The binder covers a patch on a Rhodospirillaceae phosphohydrolase where strands, loops and helices meet. The strands and helices offer mostly nonpolar side chains, with several arginines and aspartates among and around them.

Target sequence: MNDYAPPPRPLIGVGAMVWKDGRFLLIRRGHAPRQGSWTLPGGRQELGESVEQAAVREILEETGVAIRVTDLLAVVDLIDGADAEPRFHYTVIDVEAEWLSGEAVAGDDADAVAWADPRHLDDYRLSRAMQRVVALGVEKRRNPRRSGALLSLDALAET

Starting binder, a 65-residue helical miniprotein: MSAFDYIDRLVGVSEEAKEYLREMVEALEDDPELLQDLEDGLEYQAESNKYDDEDVEEFFVHLFY

Predicted starting complex, target first:
Amino acid sequence: MNDYAPPPRPLIGVGAMVWKDGRFLLIRRGHAPRQGSWTLPGGRQELGESVEQAAVREILEETGVAIRVTDLLAVVDLIDGADAEPRFHYTVIDVEAEWLSGEAVAGDDADAVAWADPRHLDDYRLSRAMQRVVALGVEKRRNPRRSGALLSLDALAET
Amino acid sequence: MSAFDYIDRLVGVSEEAKEYLREMVEALEDDPELLQDLEDGLEYQAESNKYDDEDVEEFFVHLFY
Repeated sequence: MNDYAPPPRPLIGVGAMVWKDGRFLLIRRGHAPRQGSWTLPGGRQELGESVEQAAVREILEETGVAIRVTDLLAVVDLIDGADAEPRFHYTVIDVEAEWLSGEAVAGDDADAVAWADPRHLDDYRLSRAMQRVVALGVEKRRNPRRSGALLSLDALAET
Repeated sequence: MSAFDYIDRLVGVSEEAKEYLREMVEALEDDPELLQDLEDGLEYQAESNKYDDEDVEEFFVHLFY
């Protein structure tokens, strides 16, 4: 008999900031939780996938576009609970990518897609954590020598 | 209807995974805004019948990030 328990290790998400013609790809959540909020596309890293493979697969699944991963953007710790026994612990690895082909179309979990203009980000409601990651990505685009970032976030404080 | 009621209604989710969800609801009870977001997500999952044990792990990243 299999008993469900949270994994005794961090879970891994992968997202991508996908650039096309000076704009980057966002999706809007079409259902709860947080319906109507915008986020970078992404999802779970599957067993046996590299981070690059997960990014390529997730972006294709969610939006229909093909991408080339170009760099690491951020590694984000999302942790809630005591250091030794957290209730929630994700590591999200966000990558930088270039659009290769395909027209972005919202998948089943999203009700909209957008190629966001980094000069008008106020048009999009992003979580505080996502705002920080997107801001880092915009700055990294302007300054190619800037490396990716490490962010350790309290999951409850950054919502 | 409470988050606990929606958890009870989930189809395709084991009792062990439901117990984890209940523990998470209890852990979040002091944050009413986040608890409402959690409750809305559980309601959606209970009504859609698409949620299984593997989806429980991903649910919270959408809540927090």

All structures and binding effects here are computed estimates, and none has been tested by experiment. Every mutation is in the binder, and each round starts from the best design so far.

## Round 1: E16Q and A27E

In the binder's second helix, Glu16 rests against target Asp3 and Tyr4, while Ala27 grazes target Arg87. Is a variant with E16Q and A27E predicted to improve on the starting design?

No, the two are roughly equal, so the start is kept. Gln16 makes no lasting contact. Glu27 forms a salt bridge with Arg87 but also approaches the target's negative Asp80, so attraction and repulsion may cancel.

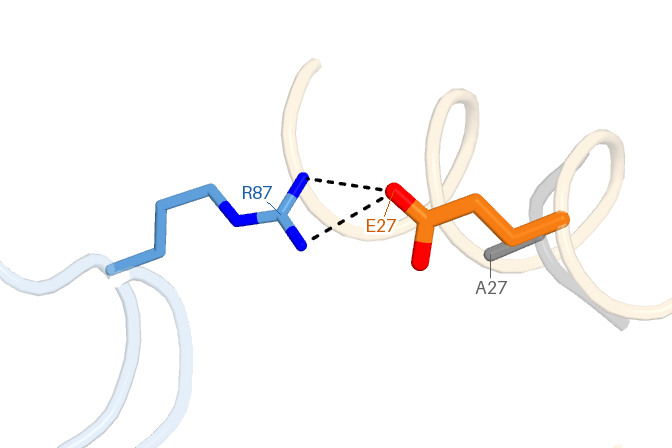
A27E near target Arg87, with the old binder laid onto the new pose, the old side chain gray, the new one orange and the target blue. The close-ups each come from a single predicted structure, whose polar contacts are dashed; the text counts only contacts that most of the models share.

## Round 2: A27G and L28Y

Next to Ala27, binder Leu28 lies against target Leu156. What is the best estimate for A27G with L28Y: stronger, weaker or preserved binding?

Preserved, by this estimate, and neither mutation is kept. Gly27 loses touch with the target, and Tyr28 leaves Leu156 to hydrogen-bond with target Asp80. Trading a nonpolar contact for a polar one seems to gain little.

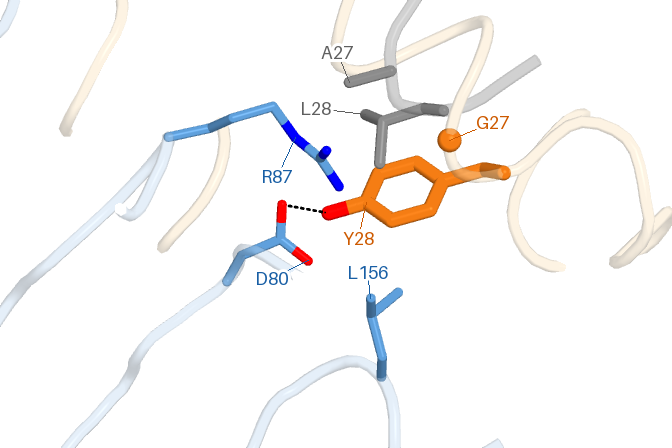
L28Y and A27G with target Asp80, Arg87 and Leu156.

## Round 3: A17I and M24I

Along the same helix, binder Ala17 meets target Tyr4, and Met24 meets target Arg87. Do A17I and M24I strengthen or weaken the complex?

They are predicted to weaken it. Ile24 reaches target Leu156, but neither Ile17 nor its neighbor Glu16 holds on to Tyr4. Isoleucine branches close to the backbone and may fit this helix face poorly, though either mutation could be responsible.

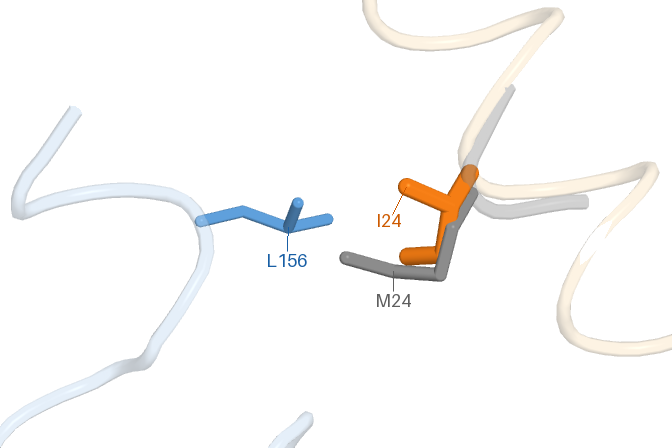
M24I beside target Leu156, with the old binder laid onto the new pose.

## Round 4: Y44L and E58A

Tyr44, in the binder's third helix, leans on target His31, and Glu58, in the fourth, forms a salt bridge with target Arg44. Should Y44L with E58A be an improvement?

No, the prediction is a step backward. Leu44 only brushes target Ala32, and Ala58 makes a backbone hydrogen bond to target Tyr90. Losing the ring contact, the charge pair or both may account for the cost.

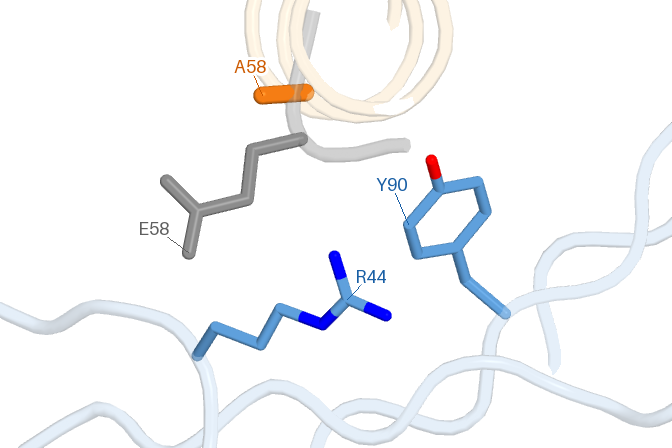
E58A with target Arg44 and Tyr90.

## Round 5: F60L and V61F

In the binder's fourth helix, Phe60 touches target Phe88, and Val61 touches Phe88 and Tyr90. How are F60L and V61F expected to affect binding?

They strengthen it, by this estimate, and both are carried forward. Leu60 keeps the Phe88 contact, while Phe61 extends to target Leu78 and Val92. The larger ring probably covers nonpolar strand surface that valine cannot reach, although the mutations are not tried separately. The gain comes even though binder Glu58 loses its salt bridge.

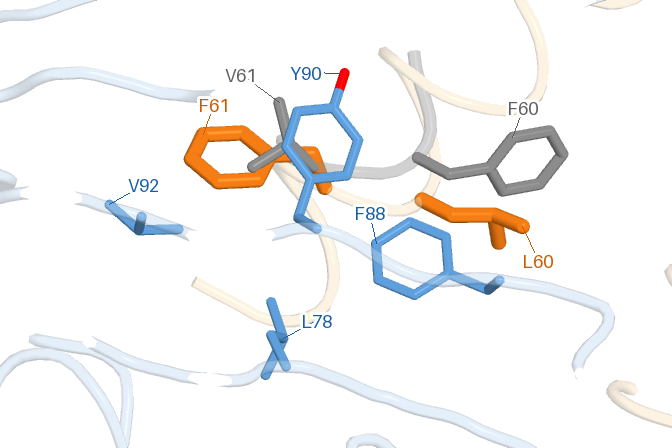
V61F and F60L against target Leu78, Phe88, Tyr90 and Val92.

## Round 6: F59M

Binder Phe59 sits against Pro33 in a target loop. Does F59M make the modeled complex stronger or weaker?

Stronger, and Met59 joins the best design so far. It touches the same proline, so the contacts do not explain the gain. A flexible side chain may simply settle against the loop more easily than a rigid ring.

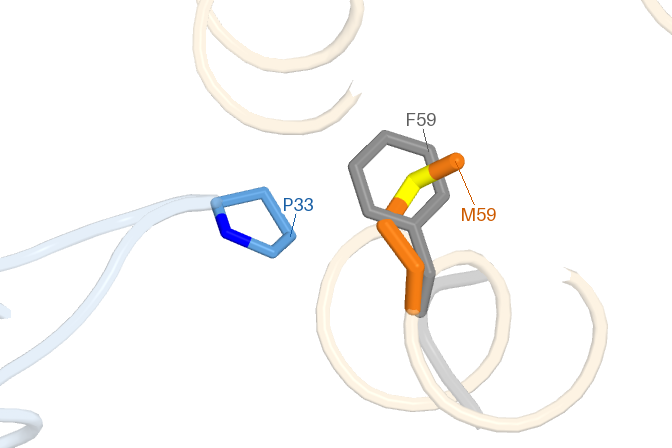
F59M beside target Pro33.

## Round 7: F61Y

Binder Phe61 now lies among target Leu78, Tyr90 and Val92. Is F61Y predicted to be an improvement?

No, it comes out about equal, and Phe61 stays. Tyr61 keeps Tyr90 but loses Leu78 and Val92, while binder Tyr65 picks up target Val76. The added hydroxyl appears tolerated but finds no hydrogen-bond partner on the target.

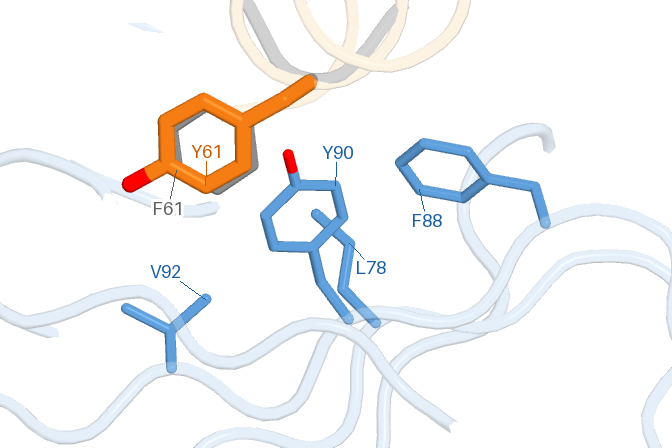
F61Y among target Leu78, Phe88, Tyr90 and Val92.

## Round 8: A27R and L28I

At this stage binder Ala27 has no lasting contact, and Leu28 still meets target Leu156. Would A27R with L28I strengthen, weaken or preserve binding?

The estimate is stronger binding, and both mutations are kept. Arg27 forms a salt bridge with target Asp80, and Ile28 retains Leu156. The new charge pair is the likelier cause, since glutamate here brought no net gain in round 1, but Ile28 may contribute.

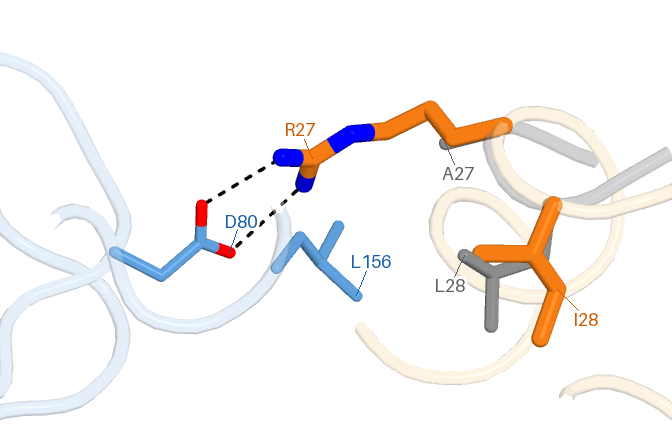
A27R and L28I with target Asp80 and Leu156.

## Round 9: M24Y

Binder Met24 now rests on target Leu156. Does M24Y strengthen or weaken the complex?

It weakens it in the model. Tyr24 only skims target Asp80, and its binder neighbors lose contacts too: Tyr20 with Phe88, Glu23 with Arg87, and Ile28 with Leu156. The ring is probably too bulky for this spot and disturbs how the helix sits.

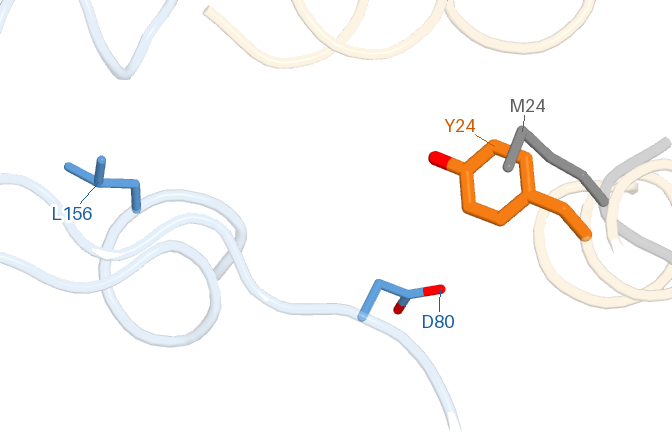
M24Y with target Asp80 and Leu156.

## Round 10: Y20Q and L63F

Binder Tyr20 hydrogen-bonds to target Asp80 and lies against Arg87 and Phe88, while binder Leu63 touches target Pro33. Are Y20Q and L63F expected to beat the best design so far?

No, they are a predicted step backward. Phe63 keeps Pro33 and adds target Thr159, but Gln20 retains only Arg87. The loss of tyrosine's ring and hydrogen bond is the more plausible cause, though it is not isolated.

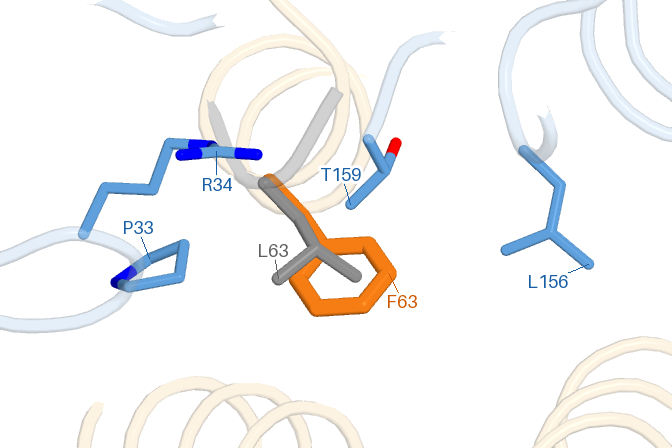
L63F with target Pro33, Arg34, Leu156 and Thr159.

## Round 11: M24L, E39R, K50E and E57M

Binder Met24 touches target Leu156 and Glu57 touches target Leu11, while Glu39 and Lys50 make no lasting contact. What is the estimate for M24L, E39R, K50E and E57M together?

Binding strengthens, by this estimate, and all four are carried forward. Leu24 keeps Leu156, Met57 lightly touches target Leu11, Arg87, Phe88 and Tyr90, and Arg39 and Glu50 stay clear of the target. Binder Glu54 gains Leu11, and Glu58 regains its salt bridge with target Arg44. Removing a charge beside nonpolar surface at position 57 may help, but no single mutation can be credited.

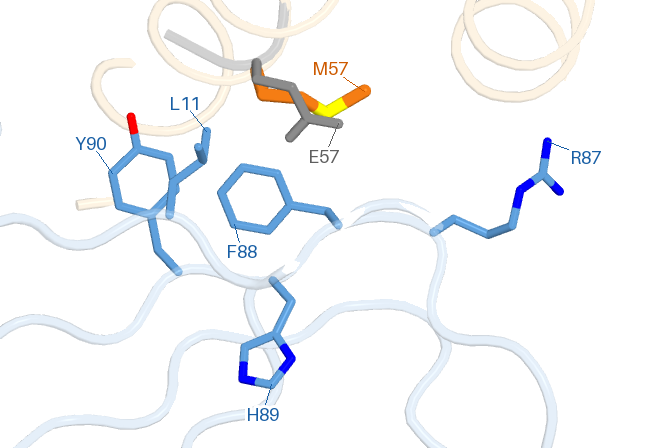
E57M near target Leu11, Arg87, Phe88, His89 and Tyr90.

## Round 12: Y20F, R27Q, Y44L and F64A

Binder Tyr20 and Arg27 both engage target Asp80, Tyr44 meets His31, and Phe64 lies against Phe88, Ala155 and Leu156. Do Y20F, R27Q, Y44L and F64A strengthen or weaken the complex?

They are predicted to weaken it greatly. Phe20 stays in place without its hydrogen bond, Gln27 cannot keep the salt bridge, Leu44 lets go of His31, and Ala64 reaches only Ala155. Polar pairing and nonpolar coverage disappear together, so the cost may well be shared.

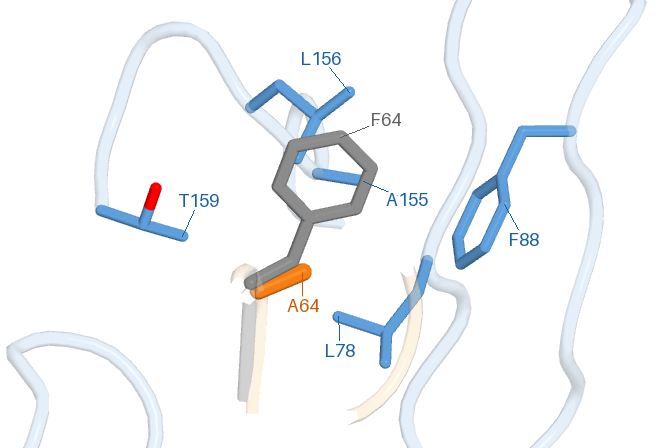
F64A with target Leu78, Phe88, Ala155, Leu156 and Thr159.

## Round 13: M57F and M59Y

Binder Met57 lightly touches the target around Leu11 and Phe88, and Met59 rests on Pro33. Is M57F with M59Y a predicted improvement?

No, it is a large step backward. Phe57 settles on Phe88 and Tyr59 keeps Pro33, but binder Phe61 loses Phe88, Leu24 loses Leu156, and Tyr44 loses His31. The rigid rings may displace neighboring contacts, which would fit the preference for methionine in round 6.

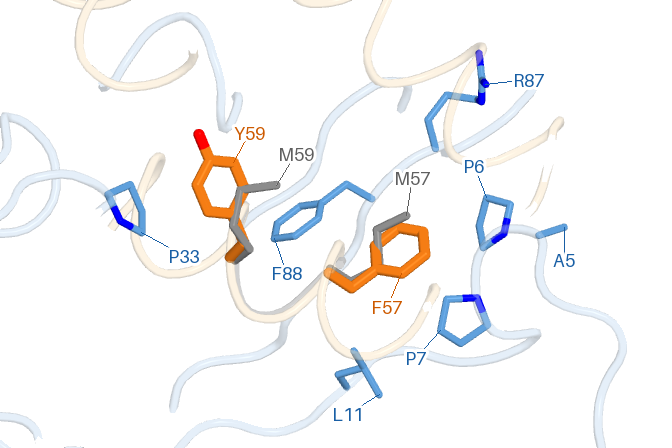
M57F and M59Y with nearby target residues including Leu11, Pro33 and Phe88.

## Round 14: E54D

Binder Glu54, in the fourth helix, touches target Leu11 and forms a salt bridge with Arg44. Is E54D estimated to strengthen, weaken or preserve binding?

To preserve it, so Glu54 stays. Asp54 keeps Leu11 and pairs with target Arg9 instead. With arginines close by, either acid length seems acceptable.

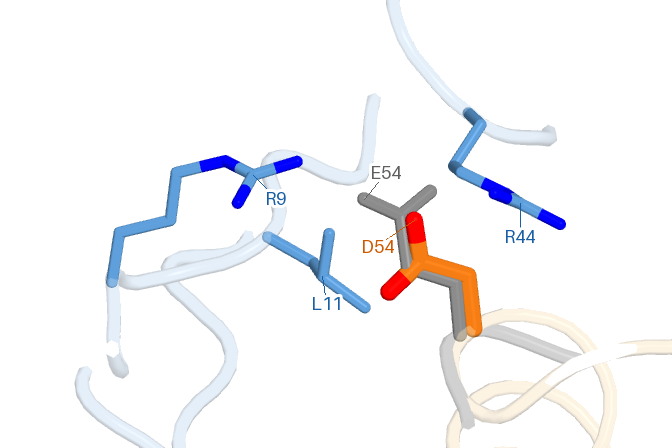
E54D with target Arg9, Leu11 and Arg44.

## Round 15: H62K

Binder His62 hydrogen-bonds to target Arg29 and lies against both it and Pro33. Does H62K strengthen or weaken the modeled complex?

It does neither, and His62 stays. Lys62 touches the same residues and hydrogen-bonds to Arg29 through its backbone, which suggests that the histidine ring is not essential.

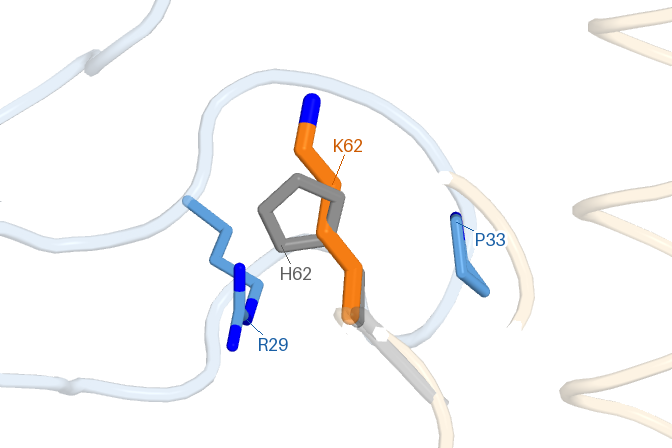
H62K beside target Arg29 and Pro33.

## Round 16: E19T, E23I, E54D and Y65E

Binder Glu19 grazes target Arg87, Glu23 forms a salt bridge with it, and Glu54 pairs with Arg44. The binder's terminal Tyr65 nestles among target Leu78, Val92, Ala129, Met130 and Val133 and hydrogen-bonds to Asp94. Should E19T, E23I, E54D and Y65E improve the design?

No, the prediction is far worse. Thr19 and Ile23 leave the target, while Asp54 still pairs with Arg44. Glu65 keeps a backbone hydrogen bond to target Ser127 and adds a bond to Thr39, but vacates the nonpolar pocket. Since E54D alone is neutral, the empty pocket is the leading suspect, along with the lost Arg87 salt bridge.

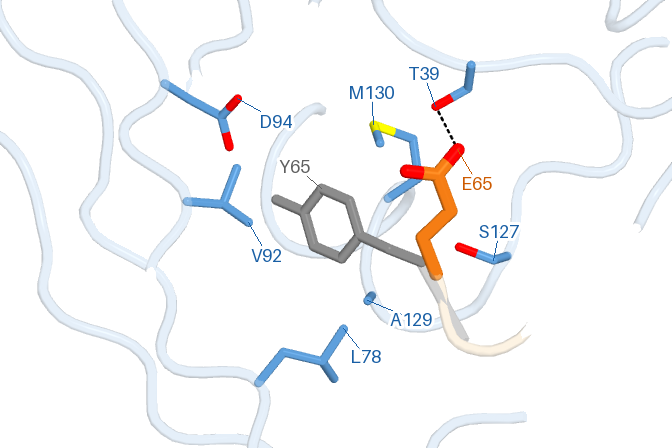
Y65E with target Thr39, Leu78, Val92, Asp94, Ser127, Ala129 and Met130.

## Round 17: E54D and H62K

Binder Glu54 contacts target Leu11 and Arg44, and His62 contacts Arg29 and Pro33. What is the best estimate when E54D and H62K are combined?

Binding is preserved, by this estimate, and neither is kept. Asp54 touches Leu11 with no salt bridge, and Lys62 behaves as it does alone. The charge pair at position 54 therefore looks dispensable.

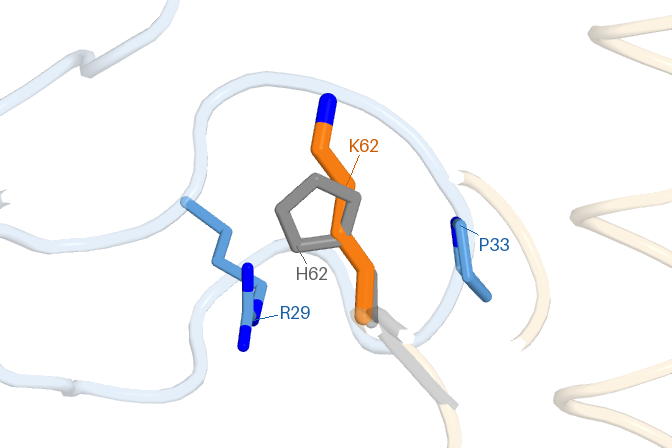
H62K, made here with E54D, beside target Arg29 and Pro33.

## Round 18: E23W, Y44Q, F61W and H62E

Binder Glu23 pairs with target Arg87, Tyr44 meets His31, Phe61 covers the nonpolar strand surface, and His62 bonds to Arg29. Do E23W, Y44Q, F61W and H62E strengthen or weaken the complex?

They weaken it, according to the prediction. Trp23 lies against Arg87 without a salt bridge, Gln44 shifts to target Ala32, and Glu62 bonds to Arg29 only through its backbone. Trp61 reaches target Gly13 and Gly43 but gives up Leu78 and Phe88. Tryptophan may be too large there, though any of the four could contribute.

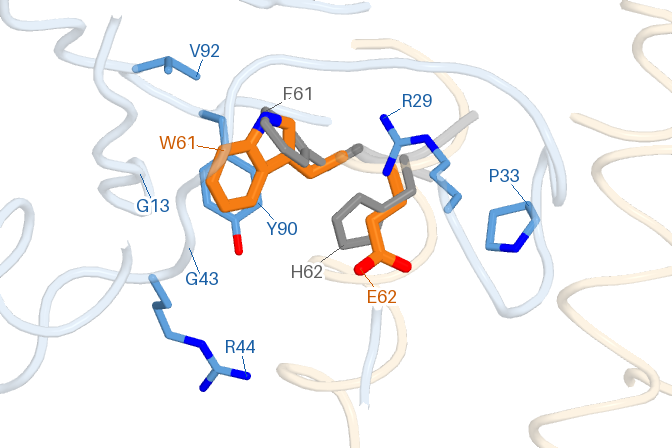
F61W and H62E with target residues including Gly13, Arg29, Pro33, Gly43, Tyr90 and Val92.

## The resulting design

The best design overall comes from round 11 and carries M24L, A27R, L28I, E39R, K50E, E57M, F59M, F60L and V61F. It is predicted to bind far better than the start, with a confidently modeled interface.

Its sequence: MSAFDYIDRLVGVSEEAKEYLRELVERIEDDPELLQDLRDGLEYQAESNEYDDEDVMEMLFHLFY

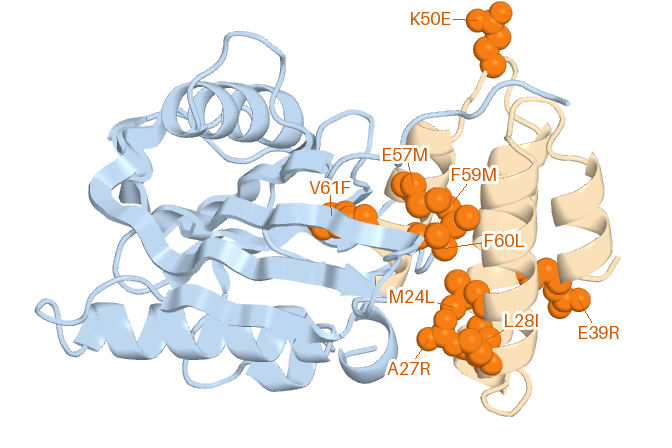
The final complex, with the target pale blue, the binder pale orange and the side chains that differ from the start as orange spheres.

## What does this target want from a binder?

The predictions favor a nonpolar core built on the binder's C-terminal end. Phe61 covers target Leu78, Phe88, Tyr90 and Val92, with tyrosine an acceptable substitute and Leu60 alongside. Phe64 spans target Phe88 and Leu156, and Tyr65 fills the pocket by Met130 while bonding to Asp94. Methionine is favored at binder position 59, against target Pro33.

On the binder's second helix, the models favor aliphatic Leu24 and Ile28 against target Leu156, Tyr20 and Arg27 facing Asp80, and Glu23 facing Arg87. In the third helix, Tyr44 against target His31 looks worth keeping. Binder position 54 accepts either acid, and 62 accepts histidine or lysine.

The predictions argue against tyrosine at binder position 24 and against rings at 57 and 59 together. They also disfavor designs that strip the rings from 20, 44, 64 or 65, or put tryptophan at 61, although those changes are seen only alongside other mutations.